Researcher: What surface does this 71-residue minibinder cover on its target, a TF-B3 domain-containing protein from malvids?

The target is: MKMISKLLTNTDVEKSLLVPSSSLGVLPFEEGHFFNINVIDKVGKAWSFPCFIQQSEGIESSVVSVGWLKFLCDRDVRVGDMVFLHQESMDDDSTGTGAQLKIEVKRKIRLLGEDIWAAVE

The starting binder is: MTTEEKIYEKLSDYFDFEIIGKDDRNSSGYDLYFADDLDDPDDDTELFFAVKGDSVTFMDYDNNIKRVSLN

Predicted complex (target, then binder):
Amino acid sequence: MKMISKLLTNTDVEKSLLVPSSSLGVLPFEEGHFFNINVIDKVGKAWSFPCFIQQSEGIESSVVSVGWLKFLCDRDVRVGDMVFLHQESMDDDSTGTGAQLKIEVKRKIRLLGEDIWAAVE
Amino acid sequence: MTTEEKIYEKLSDYFDFEIIGKDDRNSSGYDLYFADDLDDPDDDTELFFAVKGDSVTFMDYDNNIKRVSLN
């Protein structure tokens, strides 16, 4: 199940990933709260991203600033890449914890005169 | 002293860290500072410090929310 697909802007890469709070399953009125999300990348490395809940003007729901700069540096993520954050359920093997978050990043490259989205390593 | 210098002075008891960026989009009146946690052996964690006025809010290693004066 896909929760987030976002074309990365300068701000997402230089500061923090901004996503709607509903995309991460948090309550929309918890402004000023911190929490962590644990994500697994494509090669199986676990990351812990700090999150801070904000109210954004012009948006009905609160937004979350996700601290992911270490991931960006490790994977050489760039403006114009596309991030996918999606949830996989592991209920059969989990006790007490819900879904496992996966993160993938893709980059548009030109191959044989065509633009394709390729995984960022 | 700059805000970053105050953060280093006041939060060094909680973390060994290096500030790597700031998000000042100011939606809630907070400026967010991002830091490398220098005690993270797996290099997979980033620290957030939320500054509003003369105070900084952060989450400690026990997931407790702390608020510290920068003055």
């Amino acid at each position: 199940m896909k929760m987030i697909s976002k074309l990365l802007t300068n701000t997402d890469v230089e500061k923090s990933l901004l996503v709607p709070s509903s995309s991460l399953g948090v309550l929309p009125f918890e402004e000023g709260h911190f929490f962590n999300i644990n994500v697994i990348d494509k090669v199986g490395k676990a990351w812990s991203f700090p999150c801070f809940i904000q109210q954004s003007e012009g948006i009905e729901s609160s937004v979350v600033s996700v601290g992911w700069l270490k991931f960006l540096c490790d994977r050489d993520v760039r403006v114009g890449d596309m991030v996918f954050l999606h949830q996989e359920s592991m209920d059969d093997d989990s006790t007490g914890t819900g879904a496992q978050l996966k993160i993938e990043v893709k980059r548009k490259i030109r191959l044989l005169g065509e633009d394709i989205w390729a995984a960022v390593e | 002293m700059t805000t970053e210098e105050k953060i280093y002075e006041k939060l060094s008891d909680y973390f060994d860290f290096e500030i790597i960026g700031k998000d000042d989009r100011n939606s809630s009146g907070y400026d967010l500072y991002f830091a490398d946690d220098l005690d993270d052996p797996d290099d997979d964690t980033e620290l957030f410090f939320a500054v509003k006025g003369d105070s900084v809010t952060f989450m400690d290693y026990d997931n407790n929310i702390k608020r510290v004066s920068l003055n």

Modeller: It covers strands carrying the target's Phe34, Pro50 and Phe52, along with nearby loops and the helix residues Lys15, Leu69 and Lys70. All structures and binding outcomes here are computed, with none measured in an assay.

Researcher: The first step is E46Y/A50F. Binder Glu46 hydrogen-bonds to the target's Leu69 backbone, and Ala50 touches target Phe34 and Phe52. Would this variant bind less well than the start?

Modeller: Yes, far less well in the prediction. No reliable pose emerges. Two large rings may crowd the interface, but neither can be blamed individually.

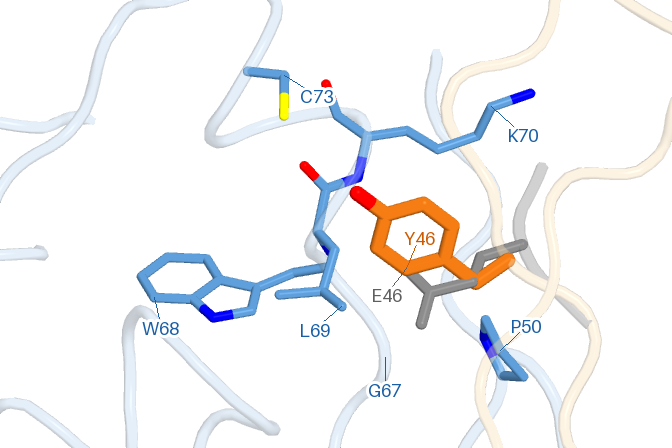
E46Y overlaid on the earlier pose near target Pro50, Leu69 and Lys70, with the old side chain gray, the new orange and target residues blue. Only one of the repeated predictions is pictured each time, with dashes for its possible hydrogen bonds; only those that persist from model to model count as bonds in the text.

Researcher: The binder's own Phe34, on its second strand, touches target Lys15, Ser16 and Leu69. Is F34E tighter, looser or the same?

Modeller: Predicted binding is about the same. Glutamate meets target Gly67 and Leu69 and hydrogen-bonds to the Trp68 backbone, perhaps offsetting the lost ring.

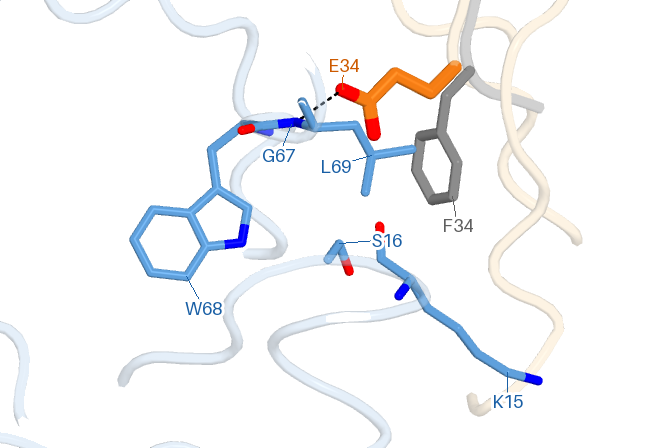
F34E beside target Lys15, Ser16, Gly67, Trp68 and Leu69.

Researcher: Binder Ser27, in a loop, only grazes target Gln54, Gln55 and Ser56. What does S27L do to the strength of the complex?

Modeller: It is predicted to strengthen it, so this becomes the parent sequence. Leucine rests against target Leu18 and Gln54, probably burying nonpolar surface that serine leaves exposed.

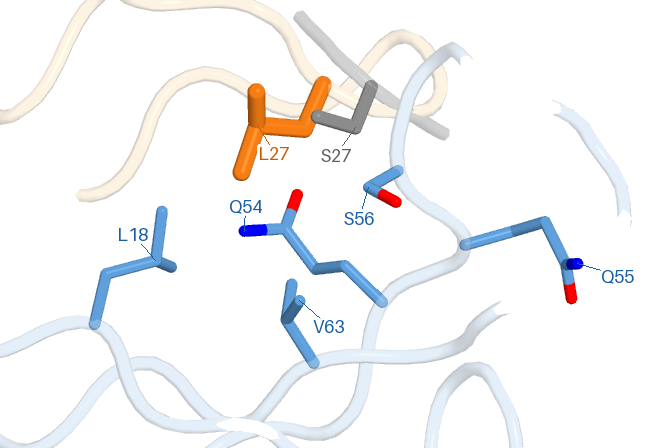
S27L near target Leu18, Gln54, Gln55 and Ser56.

Researcher: I'm considering ordering A50V, which enlarges the binder's third-strand alanine against target Phe34 and Phe52. Is it better or worse?

Modeller: Neither, by prediction, so alanine stays. Valine touches the same rings, and its extra bulk apparently adds little.

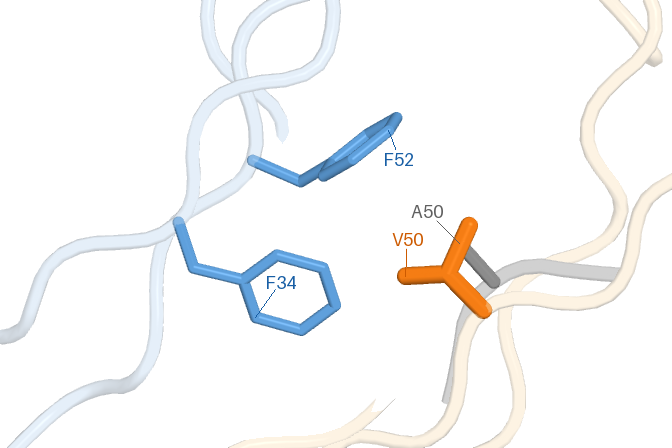
A50V with target Phe34 and Phe52.

Researcher: On that strand, binder Phe48 contacts target Phe34, Pro50, Cys51, Phe52 and Ser65. How would you categorise F48M?

Modeller: As affinity-enhancing in the model, and it joins the parent sequence. Methionine keeps those partners except Ser65. Its flexible chain may fit this hydrophobic patch better than a rigid ring.

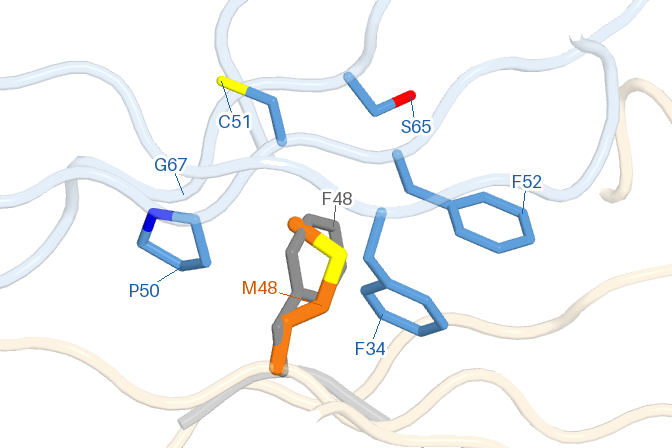
F48M among target Phe34, Pro50, Cys51 and Phe52.

Researcher: L27S restores serine where the binder's leucine meets target Leu18 and Gln54. Would it be worth keeping?

Modeller: No, computed binding declines. Serine now hydrogen-bonds to the target's Glu57 backbone, which seems a poor exchange for leucine's hydrophobic contact.

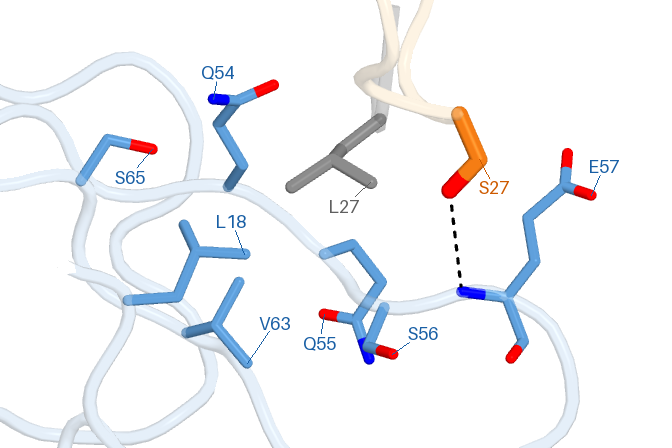
L27S near target Leu18, Gln54 and Glu57.

Researcher: The binder's loop residue Asp44 touches target Trp47 and pairs backbone to backbone with Ser48. Would D44N bind less well than the parent sequence?

Modeller: No, it is expected to bind about as well, and aspartate stays. Asparagine adds a hydrogen bond to the target's Ala46 backbone, but the existing contacts survive and may matter more.

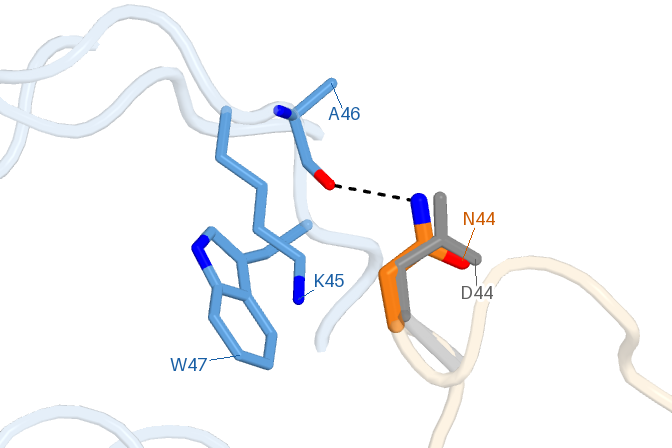
D44N beside target Lys45, Ala46 and Trp47.

Researcher: Binder Phe34 now touches target Ser16, Gly67 and Leu69, while the binder's loop residue Glu46 hydrogen-bonds to the target backbone from Trp68 to Lys70. What is the verdict on F34Y/E46D?

Modeller: Much the same predicted binding, so neither is adopted. Tyrosine gains a hydrogen bond to target Ser16 as binder Arg25 loses one. Aspartate preserves the backbone bonds, suggesting a shorter acid can serve.

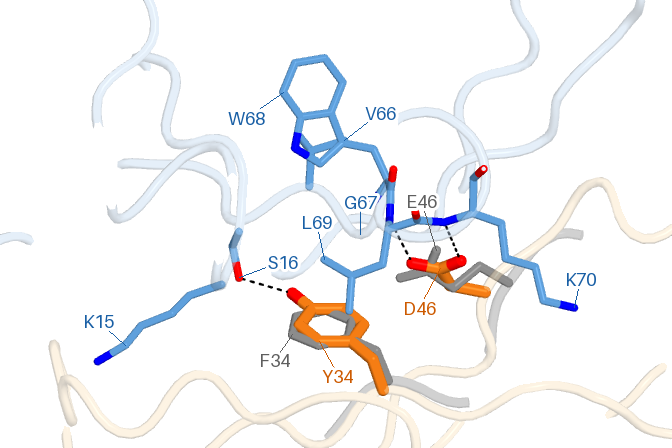
F34Y/E46D with target Ser16, Gly67, Trp68, Leu69 and Lys70.

Researcher: I20D/E46D shortens that glutamate again and replaces the binder's first-strand Ile20, which leans on target Leu69. What happens to the complex?

Modeller: It weakens in the prediction. Asp20 hardly reaches target Leu69, and Asp46 lacks the bond to target Trp68. Losing hydrophobic cover is a plausible cause, although this step doesn't isolate I20D.

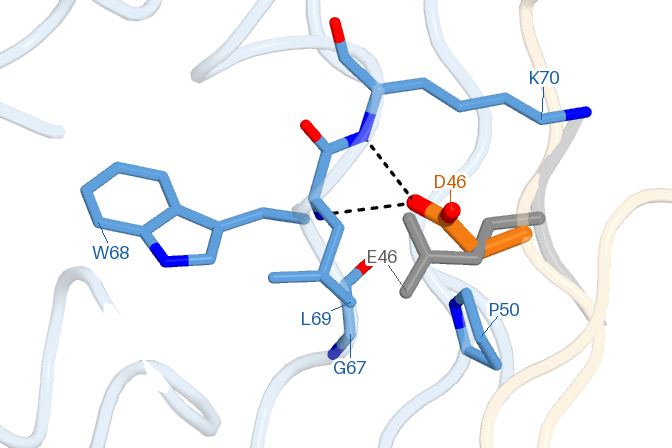
E46D near target Pro50, Gly67, Trp68, Leu69 and Lys70.

Researcher: Binder Phe58, on the fourth strand, only brushes target Phe34. If I order F58E, should I expect better or worse binding?

Modeller: Worse; modelled binding drops. Glutamate is equally peripheral, and binder Ile65 loses contact with target Phe34. The local contacts explain little, though the ring may support the binder's own fold.

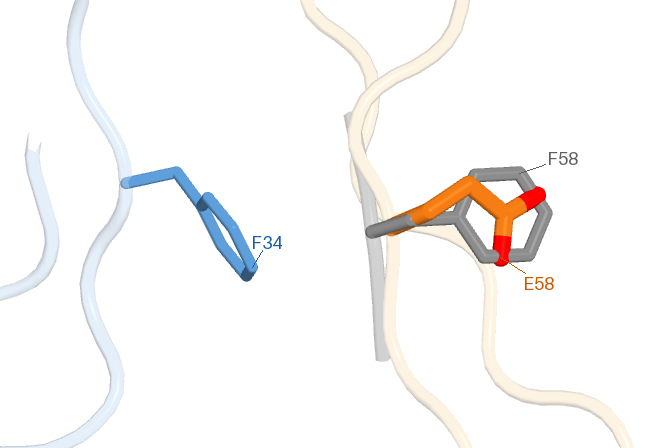
F58E with target Phe34.

Researcher: L27A/F34W trims the binder's leucine at target Leu18 and Gln54 and enlarges its ring at target Ser16, Gly67 and Leu69. Does that enhance affinity, reduce it or neither?

Modeller: It is predicted to be neutral and isn't carried forward. Alanine makes little contact, while tryptophan adds target Pro50, Val66 and a hydrogen bond to the Lys15 backbone. A loss and a gain may cancel.

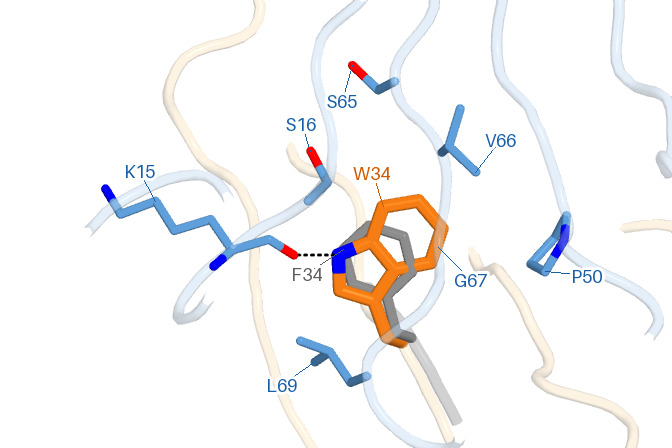
F34W among target Lys15, Ser16, Pro50, Val66 and Leu69.

Researcher: Binder Leu32, on the second strand, lies against target Phe52. Would L32Q be worth adopting?

Modeller: No, predicted binding falls sharply. Glutamine still touches target Phe52 and hydrogen-bonds to Gln54 and Ser65, but binder Asp36 and Asp44 lose their packing with target Lys70 and Trp47. The new bonds probably fail to repay the cost of taking an amide out of water.

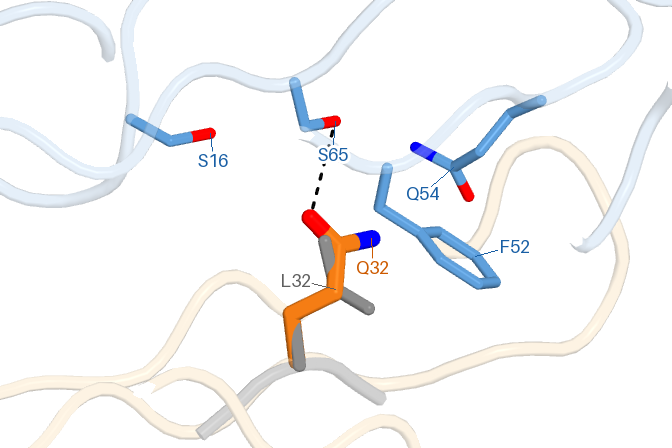
L32Q beside target Phe52, Gln54 and Ser65.

Researcher: L32T/D44L changes that same leucine, plus the binder's aspartate at target Trp47 and Ser48. Would it bind less well?

Modeller: Yes, the prediction is weaker. Thr32 still meets target Phe52, and Leu44 touches target Lys45 and Trp47 but loses the backbone pairing with Ser48. Either that loss or the smaller, more polar threonine could be responsible.

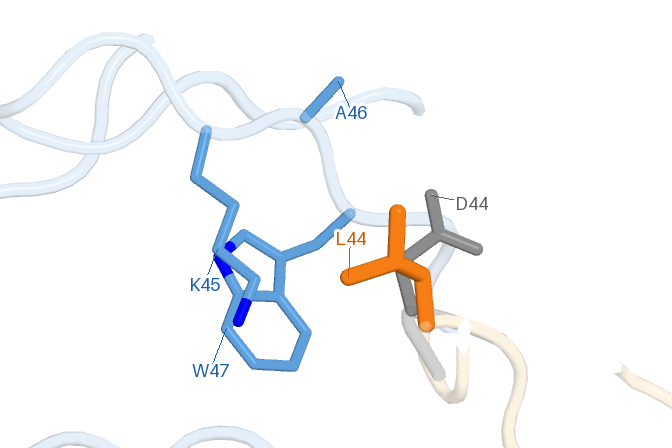
D44L near target Lys45, Ala46 and Trp47.

Researcher: Binder Arg25 hydrogen-bonds from its loop to target Thr11 and Ser16. Is R25L tighter, looser or the same?

Modeller: About the same as computed, so arginine stays. Leucine lies against target Thr11 and Lys15, seemingly trading polar bonds for packing of similar value.

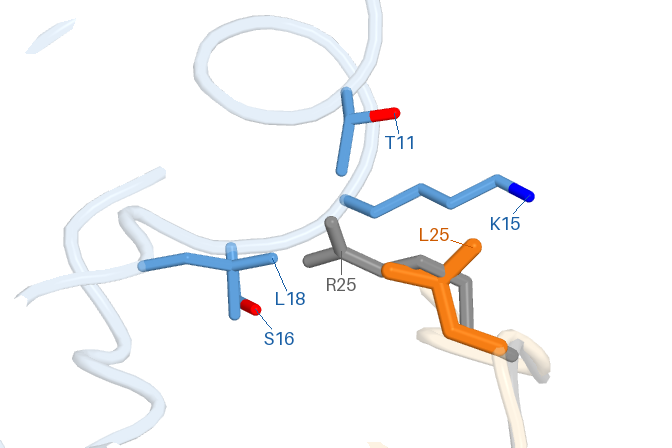
R25L with target Thr11, Lys15, Ser16 and Leu18.

Researcher: Binder Leu47, on the third strand, scarcely reaches target Pro50. How does L47F affect the complex's strength?

Modeller: Nothing notable is predicted, and the parent sequence stands. Phenylalanine also only skims Pro50, so the larger side chain probably buries little extra target surface.

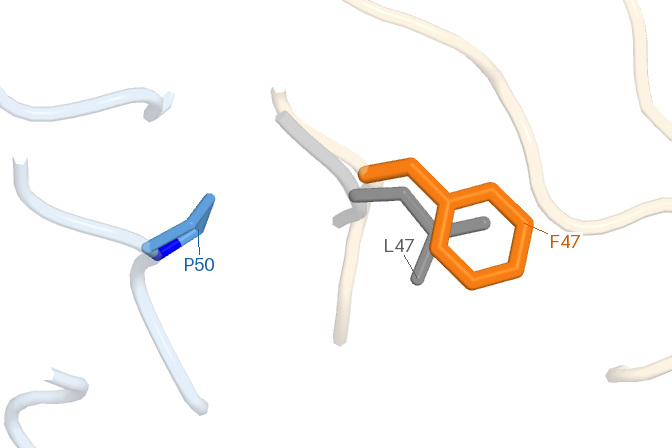
L47F with target Pro50.

Researcher: Binder Met59 and Ile65, on the fourth and fifth strands, both touch target Phe34. Would M59R/I65Q be a better or worse binder to order?

Modeller: Better; predicted binding improves, and both mutations are kept. Arg59 contacts target Phe34 and Phe35 and hydrogen-bonds to Asn36. Gln65 touches target His33 and Phe34 and bonds to the Gly32 and Phe34 backbone. Long side chains with polar tips seem to suit this strand, though neither mutation can take the credit alone.

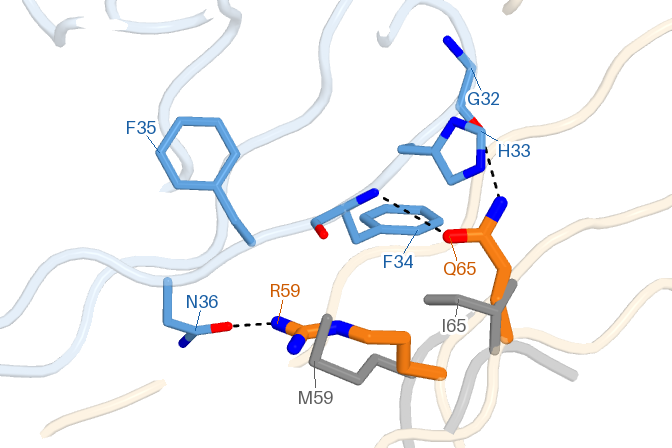
M59R/I65Q along target Gly32, His33, Phe34, Phe35 and Asn36.

Researcher: Which design ranks best overall?

Modeller: The one carrying S27L/F48M/M59R/I65Q, with a confidently modelled interface and far better predicted binding than the start.

Its sequence is: MTTEEKIYEKLSDYFDFEIIGKDDRNLSGYDLYFADDLDDPDDDTELMFAVKGDSVTFRDYDNNQKRVSLN

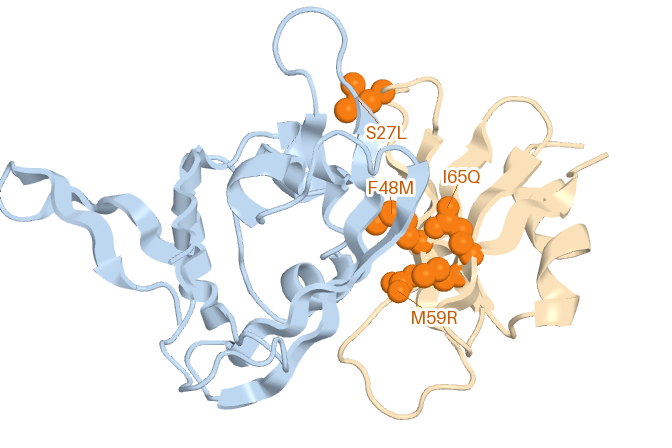
The final complex, with the target pale blue, the binder pale orange and the S27L/F48M/M59R/I65Q side chains as orange spheres.

Researcher: What does this target want from a binder?

Modeller: The predictions favor a well-fitted hydrophobic centre over target Phe34, Pro50 and Phe52, supplied by binder Leu32, Met48 and a small residue at position 50. Binder Leu27 extends that cover to target Leu18.

Around the centre, they favor polar groups with specific partners: an acid at binder position 46 for the target's Trp68 to Lys70 backbone, aspartate or asparagine at 44 with its backbone paired to target Ser48, and Arg59 together with Gln65 along the target's Gly32 to Asn36 strand. Binder positions 25, 34 and 47 appear more forgiving.

They disfavor glutamine at binder position 32, serine at 27 and glutamate at 58, as well as the pairs I20D/E46D, L32T/D44L and especially the bulky E46Y/A50F. Extra hydrogen bonds look most useful when the hydrophobic packing is kept too.